# Refining a nanobody against the splicing helicase BRR2

BRR2 is an RNA helicase of the spliceosome, and the target here is a stretch of it, possibly a single domain, from the Fusarium incarnatum-equiseti species complex. The site spans helices and adjoining loops, where hydrophobic side chains mingle with acidic ones.

Target sequence: MEDITYRPRTAATRAIFDSIITIVANNLGDVPHEVVCSTADAVLEYLKDDNIKGLDKKREVDDILGVTLRPKQWNGLVALGKKITDYGAQDDDENNSTA

The starting binder, a 126-residue nanobody: QVQLQESGGGLVMTGGSLRLSCAVSGRGLNALTVAWFRQAPGKEREFVSGMYWADGTTYSADSVKDRFTISRDKTKNTVYLQMNSLKPEDTAVYYCAANRRVLPRSEMPPPSGYYWGQGTQVTVSS

Co-folded model of the target and the binder:
């Protein structure tokens, strides 16, 4: 079974994911870089899940990061999640698609 | 929601070895910290060993760091505790625990927010 770490396939999705990684790194402090990346992947998993209500979604992300995100921080993450979803159709090739 | 199920406890002689398993399921597993704790009769629960699920980086209590090894198998979503050179003082109920909160290594283990397994008994005899 493969690790579920998100792997952006375009310059646009890479830049968006790097922005998510930066926000996560700034909240986690001194942890190994691979842990920061996997945490960002888990945060993205929640951001992309349309079945989770926004308040519950924020609680899960706050819990993962160990902080209470201020509204501007949270809205920024939500916007990044939406952008990566909109561009992610380009990442839905055979290497990133689920059958 | 994170669910944990421990196995592998039992009776073992002093100097022997035992491997505990903890099956992990739920959402957001990539951002987990997983740890083993133990509780001897009449004592408080104490931290044994833990790891970041994502990269396998580990941290262990000084009392066991030379004898116990925590590891994981991503394909089975399972964490292990390999216990070598067992002593009677290692006798306890061993608990698998998971935390979605990630902290710097210097602040591990997290102080609260664990999901707990049911525990498995380890008994080390003379």
């Amino acid at each position: 079974m493969e690790d579920i770490t998100y792997r952006p396939r375009t310059a646009a999705t890479r830049a968006i994911f790097d922005s998510i990684i930066t926000i996560v790194a700034n909240n986690l402090g001194d942890v190994p870089h691979e842990v920061v990346c996997s945490t960002a992947d888990a945060v993205l998993e929640y951001l992309k899940d349309d079945n989770i209500k926004g308040l519950d979604k924020k609680r899960e992300v706050d819990d993962i990061l160990g902080v209470t995100l201020r509204p501007k921080q949270w809205n920024g993450l939500v916007a990044l999640g939406k952008k990566i979803t909109d561009y992610g159709a380009q990442d839905d090739d055979e290497n990133n698609s689920t059958a | 929601q994170v669910q944990l199920q421990e196995s592998g406890g039992g009776l073992v002689m002093t100097g022997g070895s035992l491997r505990l398993s903890c099956a992990v399921s739920g959402r957001g597993l990539n951002a987990l910290t997983v740890a083993w704790f133990r509780q001897a009769p009449g004592k408080e629960r104490e931290f044994v060993s833990g790891m970041y699920w994502a990269d396998g980086t580990t941290y262990s209590a000084d009392s066991v760091k030379d004898r116990f090894t925590i590891s994981r198998d991503k394909t089975k979503n399972t964490v292990y505790l390999q216990m070598n050179s067992l002593k009677p003082e290692d006798t306890a109920v061993y608990y698998c625990a998971a935390n979605r909160r990630v902290l710097p290594r210097s602040e591990m283990p997290p102080p609260s927010g664990y999901y707990w397994g049911q525990g498995t008994q380890v008994t080390v005899s003379s």

Numbering runs sequentially along each chain and follows no antibody scheme. At the outset, the binder's CDR1 meets target T39, D41 and D49, CDR2 covers P32, E34 and V35, and CDR3 reaches L28, V31, Y46, E60 and G66. All structures, and the effect of every edit, are computed rather than measured. Each mutant is compared with its parent, the best design so far.

## 1. G28L/D55N

The predicted affinity of G28L/D55N comes out behind the parent's. In the parent, CDR1's G28 grazes target A42, E45 and Y46, while CDR2's D55 rests against target E34 and V35. The mutant cannot be placed reliably. Leucine may crowd a spot suited to glycine, but the effects of the two edits cannot be separated.

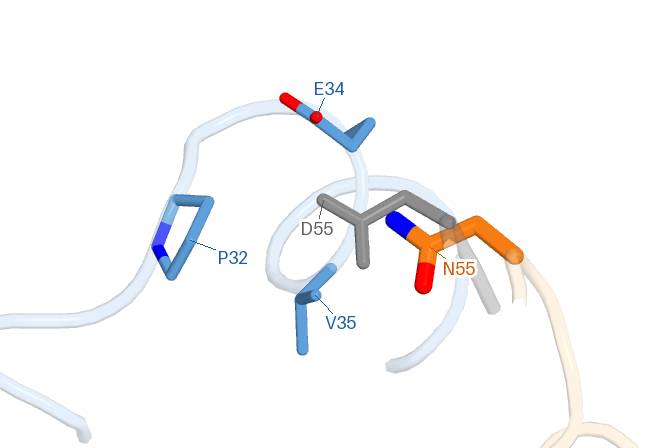
D55N near target P32, E34 and V35, with the old side chain gray, the new one orange and target residues blue. Each close-up shows one of several predicted models, with close polar atoms joined by dashes; the text goes by what most predictions agree on, which may be fewer bonds.

## 2. A31P

The A31P edit seems to hurt predicted binding. CDR1's A31 lies against target T39, and with proline there the docking becomes uncertain. Proline removes a backbone NH and restricts the chain, which may distort the loop.

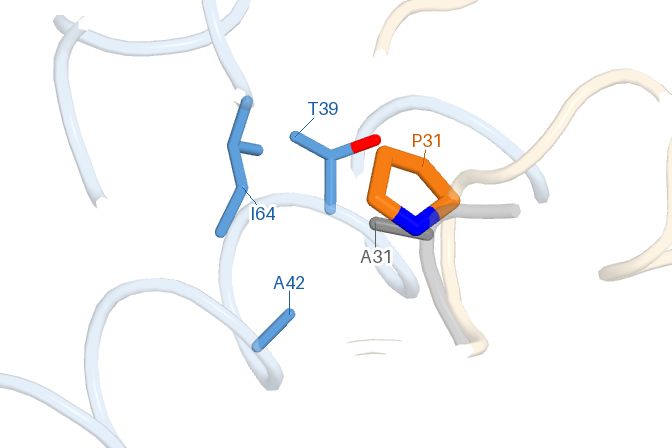
A31P beside target T39, A42 and I64.

## 3. A54D

For A54D, the computed verdict is an impaired binder. CDR2's A54 touches target V35, and the mutant finds no convincing orientation. A carboxylate is probably a poor neighbor for that valine, especially with acidic E34 next along the target helix.

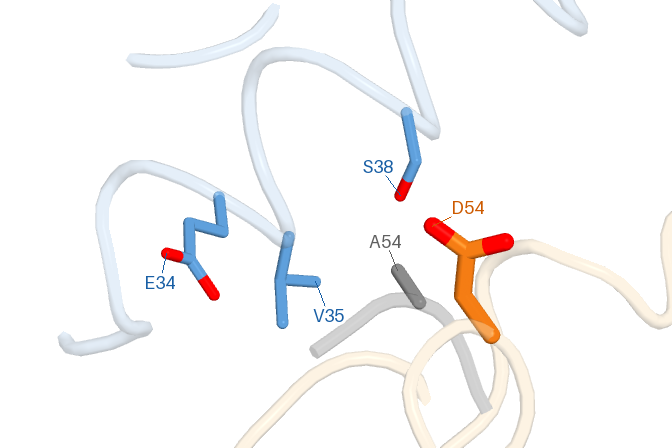
A54D with target E34, V35 and S38.

## 4. A31S

Set against the parent, A31S falls behind in modelled affinity. Alanine's contact with target T39 gives way to a complex too uncertain to read. With proline also losing, the position may prefer a small nonpolar residue with an ordinary backbone.

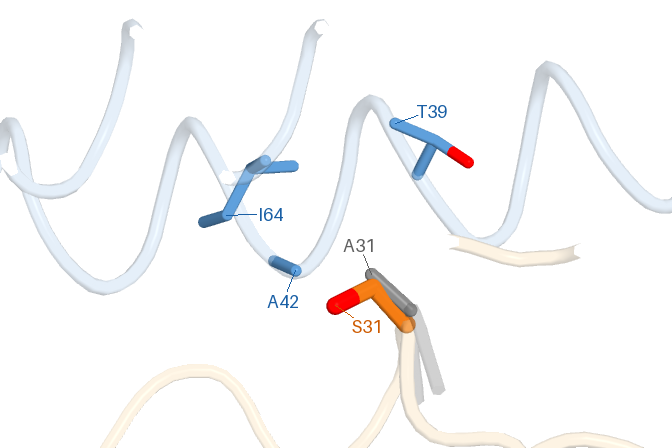
A31S alongside target T39, A42 and I64.

## 5. D55N/R100S

Making D55N/R100S appears to hurt, by prediction. The edits remove the binder's negative charge near target E34, along with a CDR3 arginine that hydrogen-bonds to target Y46 and pairs with E60. No dependable pose results. Losing those links could matter in this parent, but neither edit is tested alone.

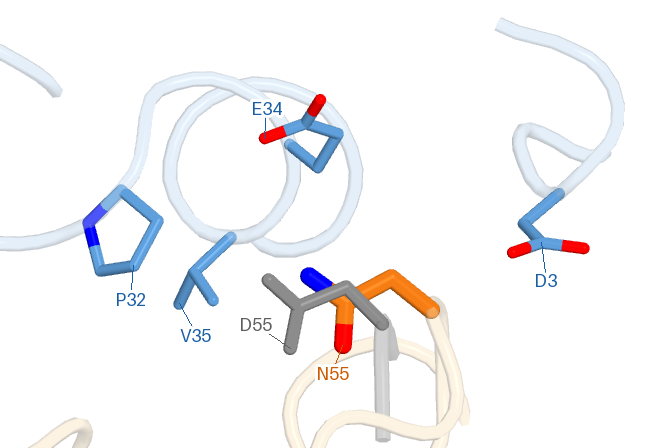
D55N with target D3, P32, E34 and V35.

## 6. R101F

The prediction for R101F is a weaker binder. CDR3's R101 leans on target G66, and the phenylalanine's contacts cannot be established. A flexible cation may suit this acidic neighborhood better than a rigid ring, though the old contact alone does not explain the loss.

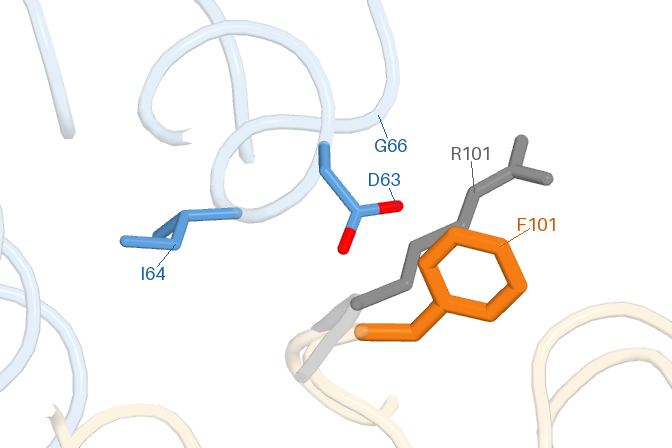
R101F, laid onto the parent's pose, near target D63, I64 and G66.

## 7. R27P

In expected affinity, R27P trails the parent. CDR1's R27 forms a salt bridge with target D49, which proline cannot make, and the mutant's placement is unresolved. Either the lost charge or a stiffened loop could be responsible.

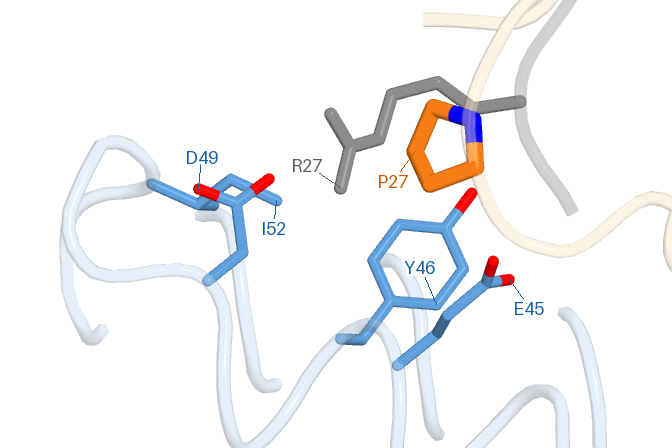
R27P near target E45, Y46, D49 and I52.

## 8. D55A

The D55A edit seems to help predicted binding, and this mutant becomes the parent. Aspartate holds a negative charge close to target E34, whereas alanine keeps the contact with V35 and presumably relieves the repulsion.

The whole pose also shifts. Binder R27 trades target D49 for E60, binder A31 settles on I64, and binder T57 gains a hydrogen bond to E34. The hydrogen bonds from binder N30 to target D41 and from binder R100 to target Y46 disappear. Some of the benefit may therefore come from reseating the nanobody.

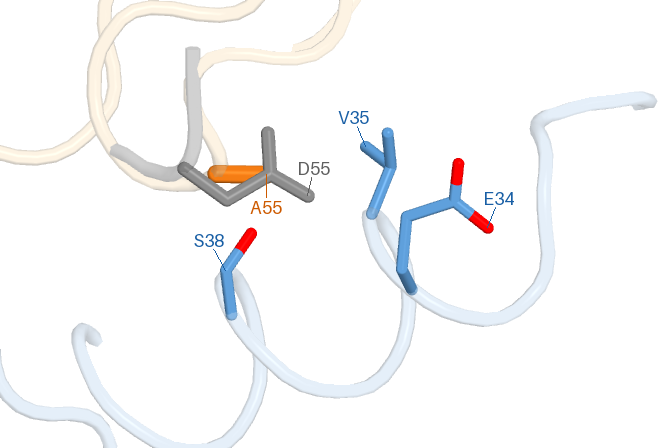
D55A, with the old binder laid onto the new pose, beside target E34, V35 and S38.

## 9. S106G

The computed verdict on S106G is a severely impaired binder. CDR3's S106 has no persistent contact with the target, yet the mutant loses its defined pose. The contacts do not explain this, although glycine might loosen the loop.

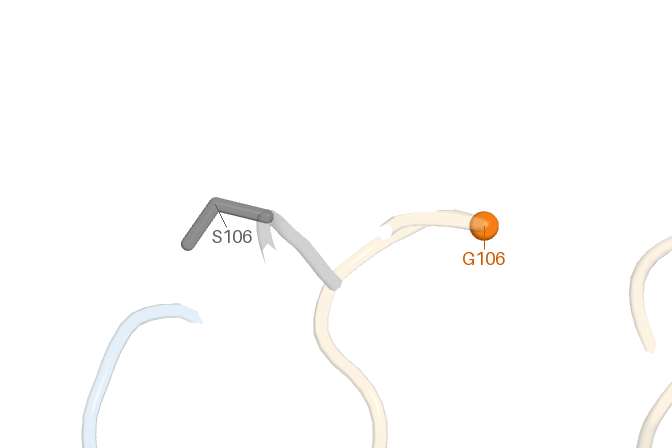
S106G laid onto the parent's pose, with no target residue close enough to draw.

## 10. Y52N

The modelled affinity of Y52N comes out far behind the parent's. CDR2's Y52 spreads over target V31, P32 and V35, and the mutant has no trustworthy fit. Asparagine is probably too short and polar to cover this hydrophobic patch.

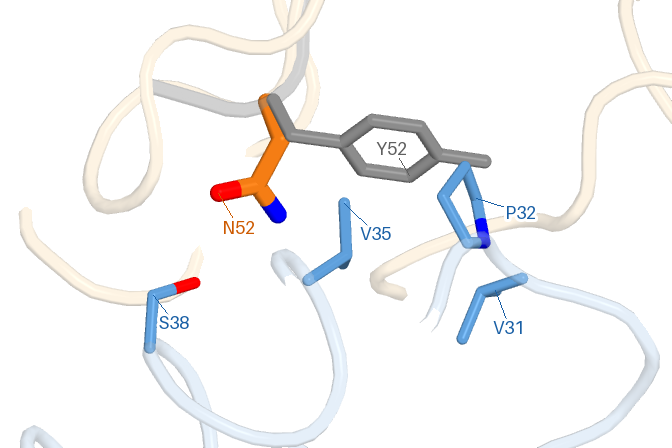
Y52N, laid onto the parent's pose, with target V31, P32, V35 and S38.

## 11. A55Q

A55Q looks very damaging to predicted binding. The parent's alanine sits against target V35, while the glutamine mutant cannot be docked with confidence. Since glutamine is neutral too, avoiding a negative charge seems insufficient, and small size probably matters as well.

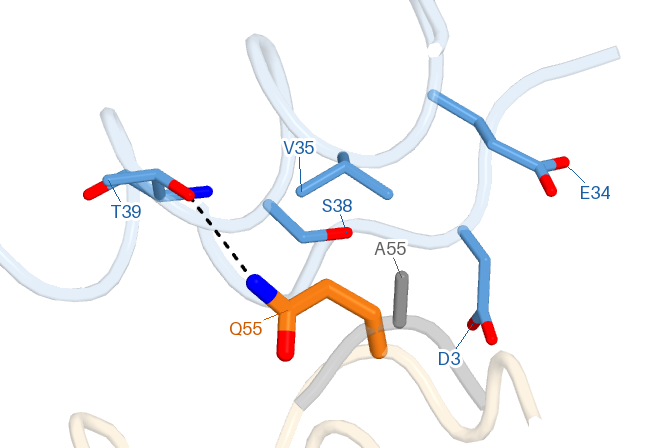
A55Q among target D3, E34, V35, S38 and T39.

## 12. R105H

R105H is computed to be a poorer binder. CDR3's R105 holds target D30 through a salt bridge and a backbone-to-backbone hydrogen bond, and also touches P32. Histidine keeps only the P32 contact, and the salt bridges from binder R27 to target E60 and binder R100 to target D63 also go. Letting go of D30 altogether may account for part of the loss.

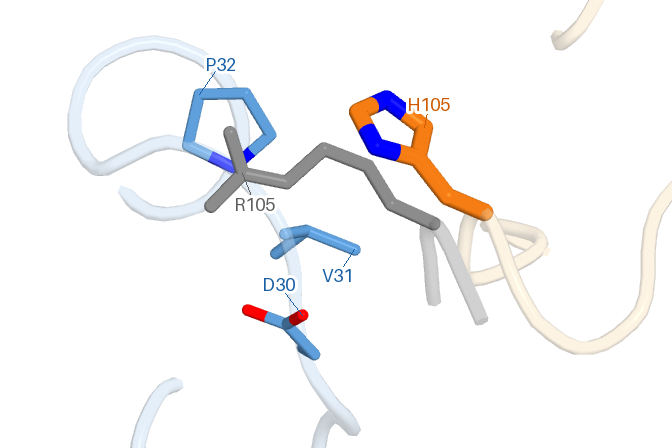
R105H beside target D30, V31 and P32.

## 13. A55F/R105N

Against the parent, A55F/R105N lands far behind in predicted affinity. The edits replace the alanine on target V35 and the arginine on target D30 and P32, leaving no credible pose. Excess bulk at binder position 55 would agree with the glutamine result, but either edit could be at fault.

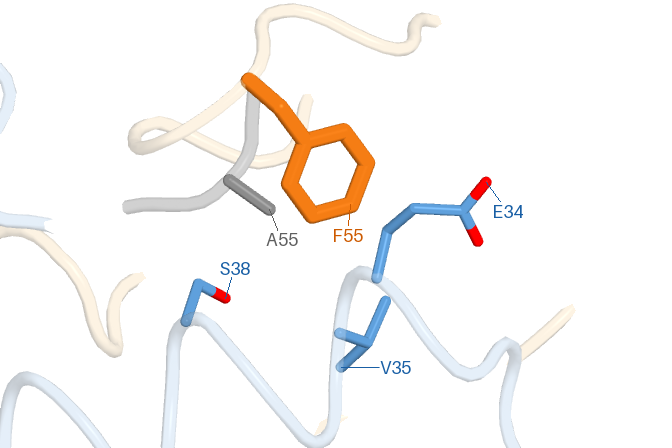
A55F next to target E34, V35 and S38.

## 14. Y52W/R100S

Y52W/R100S appears to help modelled binding, and both edits are carried forward. Tryptophan covers target V31, P32 and V35, as tyrosine does, and binder T57 gains a contact with P32. At binder position 100, arginine's salt bridges to target E60 and D63 give way to a serine that only brushes D63 and I64.

The larger ring may bury the patch more fully, but the credit cannot be assigned to either edit. The R100 salt bridges do appear dispensable in this background.

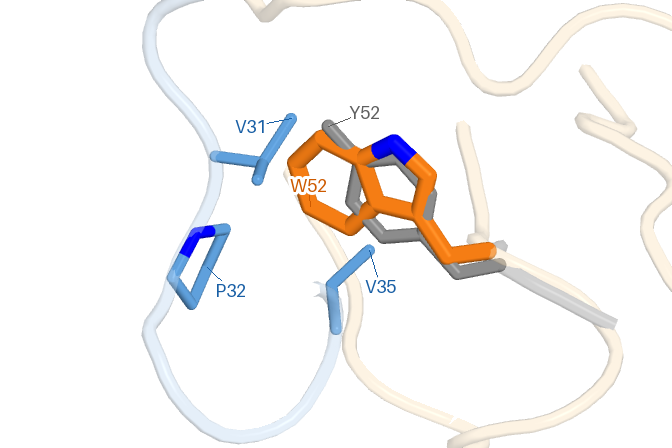
Y52W with target V31, P32 and V35.

## 15. W52V

For W52V, the predicted verdict is a much weaker binder. Without the indole across target V31, P32 and V35, the complex is poorly defined. Valine is hydrophobic but probably lacks the reach to span the patch.

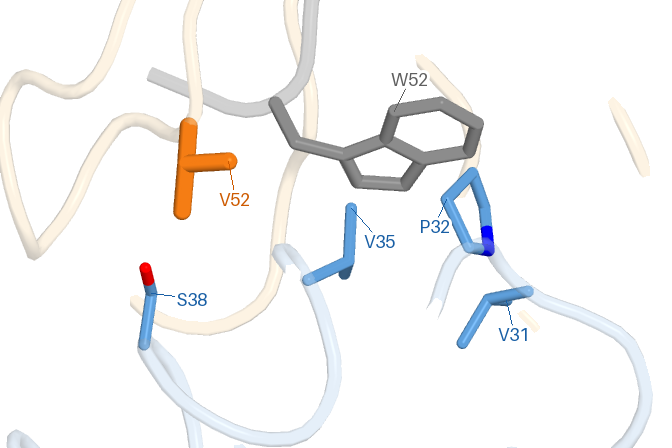
W52V near target V31, P32, V35 and S38.

## 16. W52M

The expected affinity of W52M falls far short of the parent's. The same tryptophan contacts are at stake, and again no reliable arrangement emerges. Methionine is both long and nonpolar, so its loss suggests that the patch favors a broad, flat ring.

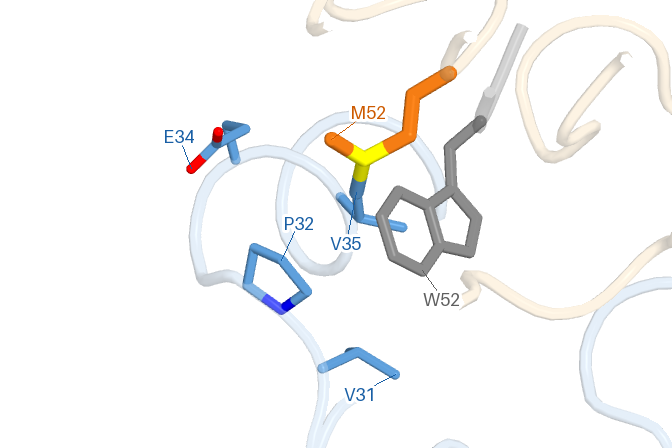
W52M alongside target V31, P32, E34 and V35.

## 17. R105Y

The R105Y edit seems to help predicted binding and is kept. Tyrosine gives up the salt bridge to target D30 but retains the backbone hydrogen bond, and lies along D30, V31 and P32. Binder R101 also picks up target L65. Taken with the histidine result, this suggests that backbone pairing and close packing on the target loop matter more than charge.

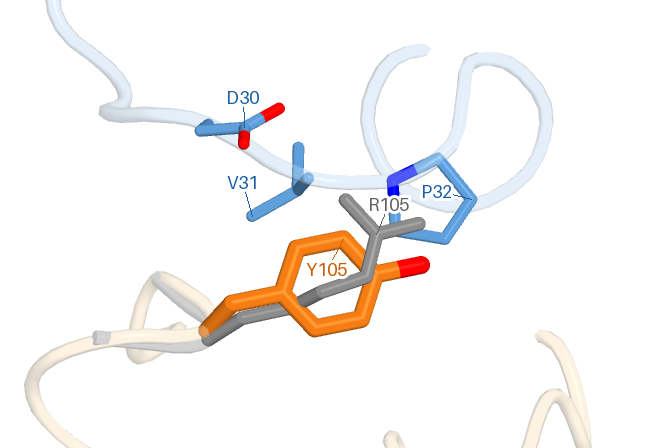
R105Y beside target D30, V31 and P32.

## The resulting design

The best design carries Y52W/D55A/R100S/R105Y. It is predicted to bind far better than the starting nanobody, though confidence in its modelled interface is only moderate.

Final sequence: QVQLQESGGGLVMTGGSLRLSCAVSGRGLNALTVAWFRQAPGKEREFVSGMWWAAGTTYSADSVKDRFTISRDKTKNTVYLQMNSLKPEDTAVYYCAANSRVLPYSEMPPPSGYYWGQGTQVTVSS

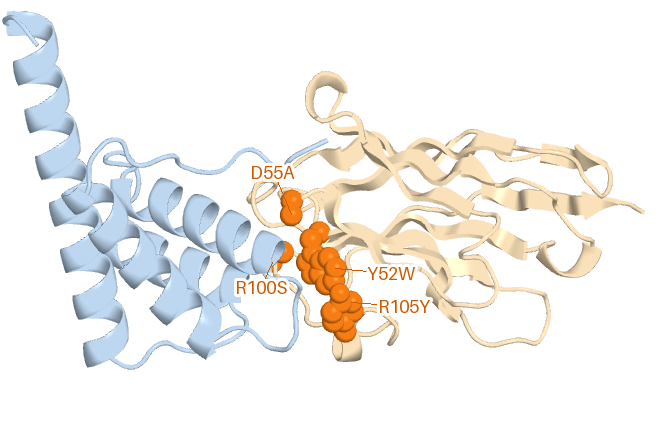
The whole final complex, with the target pale blue, the binder pale orange and the side chains that differ from the start as orange spheres.

## What this target wants from a binder

The predictions favor close packing around target D30 through V35. In CDR2, that means a large aromatic at position 52 over target V31, P32 and V35, a small uncharged residue such as alanine at 55, and T57 hydrogen-bonding to target E34. In CDR3, they favor tyrosine at 105, lying along the target loop and paired with the backbone of D30.

Other binder residues complete the modelled interface. R27 pairs with target E60, A31 rests on I64, and R101 lies against L65 and G66. Binder V102 contacts target L28 and T39 and bonds to the backbone of I64, while binder P104 meets G29 and D30. T57, V102 and P104 are never varied, so their preferences remain untested.

The predictions argue against acidic residues at binder positions 54 and 55, bulk at 55, nonaromatic residues at 52, histidine at 105 and glycine at 106. In the starting background, they also disfavor proline at 27, proline or serine at 31, and phenylalanine at 101. Acidic as this site is, the favored design gives up two salt-bridging arginines, so a snug fit appears to count for more than matching every charge.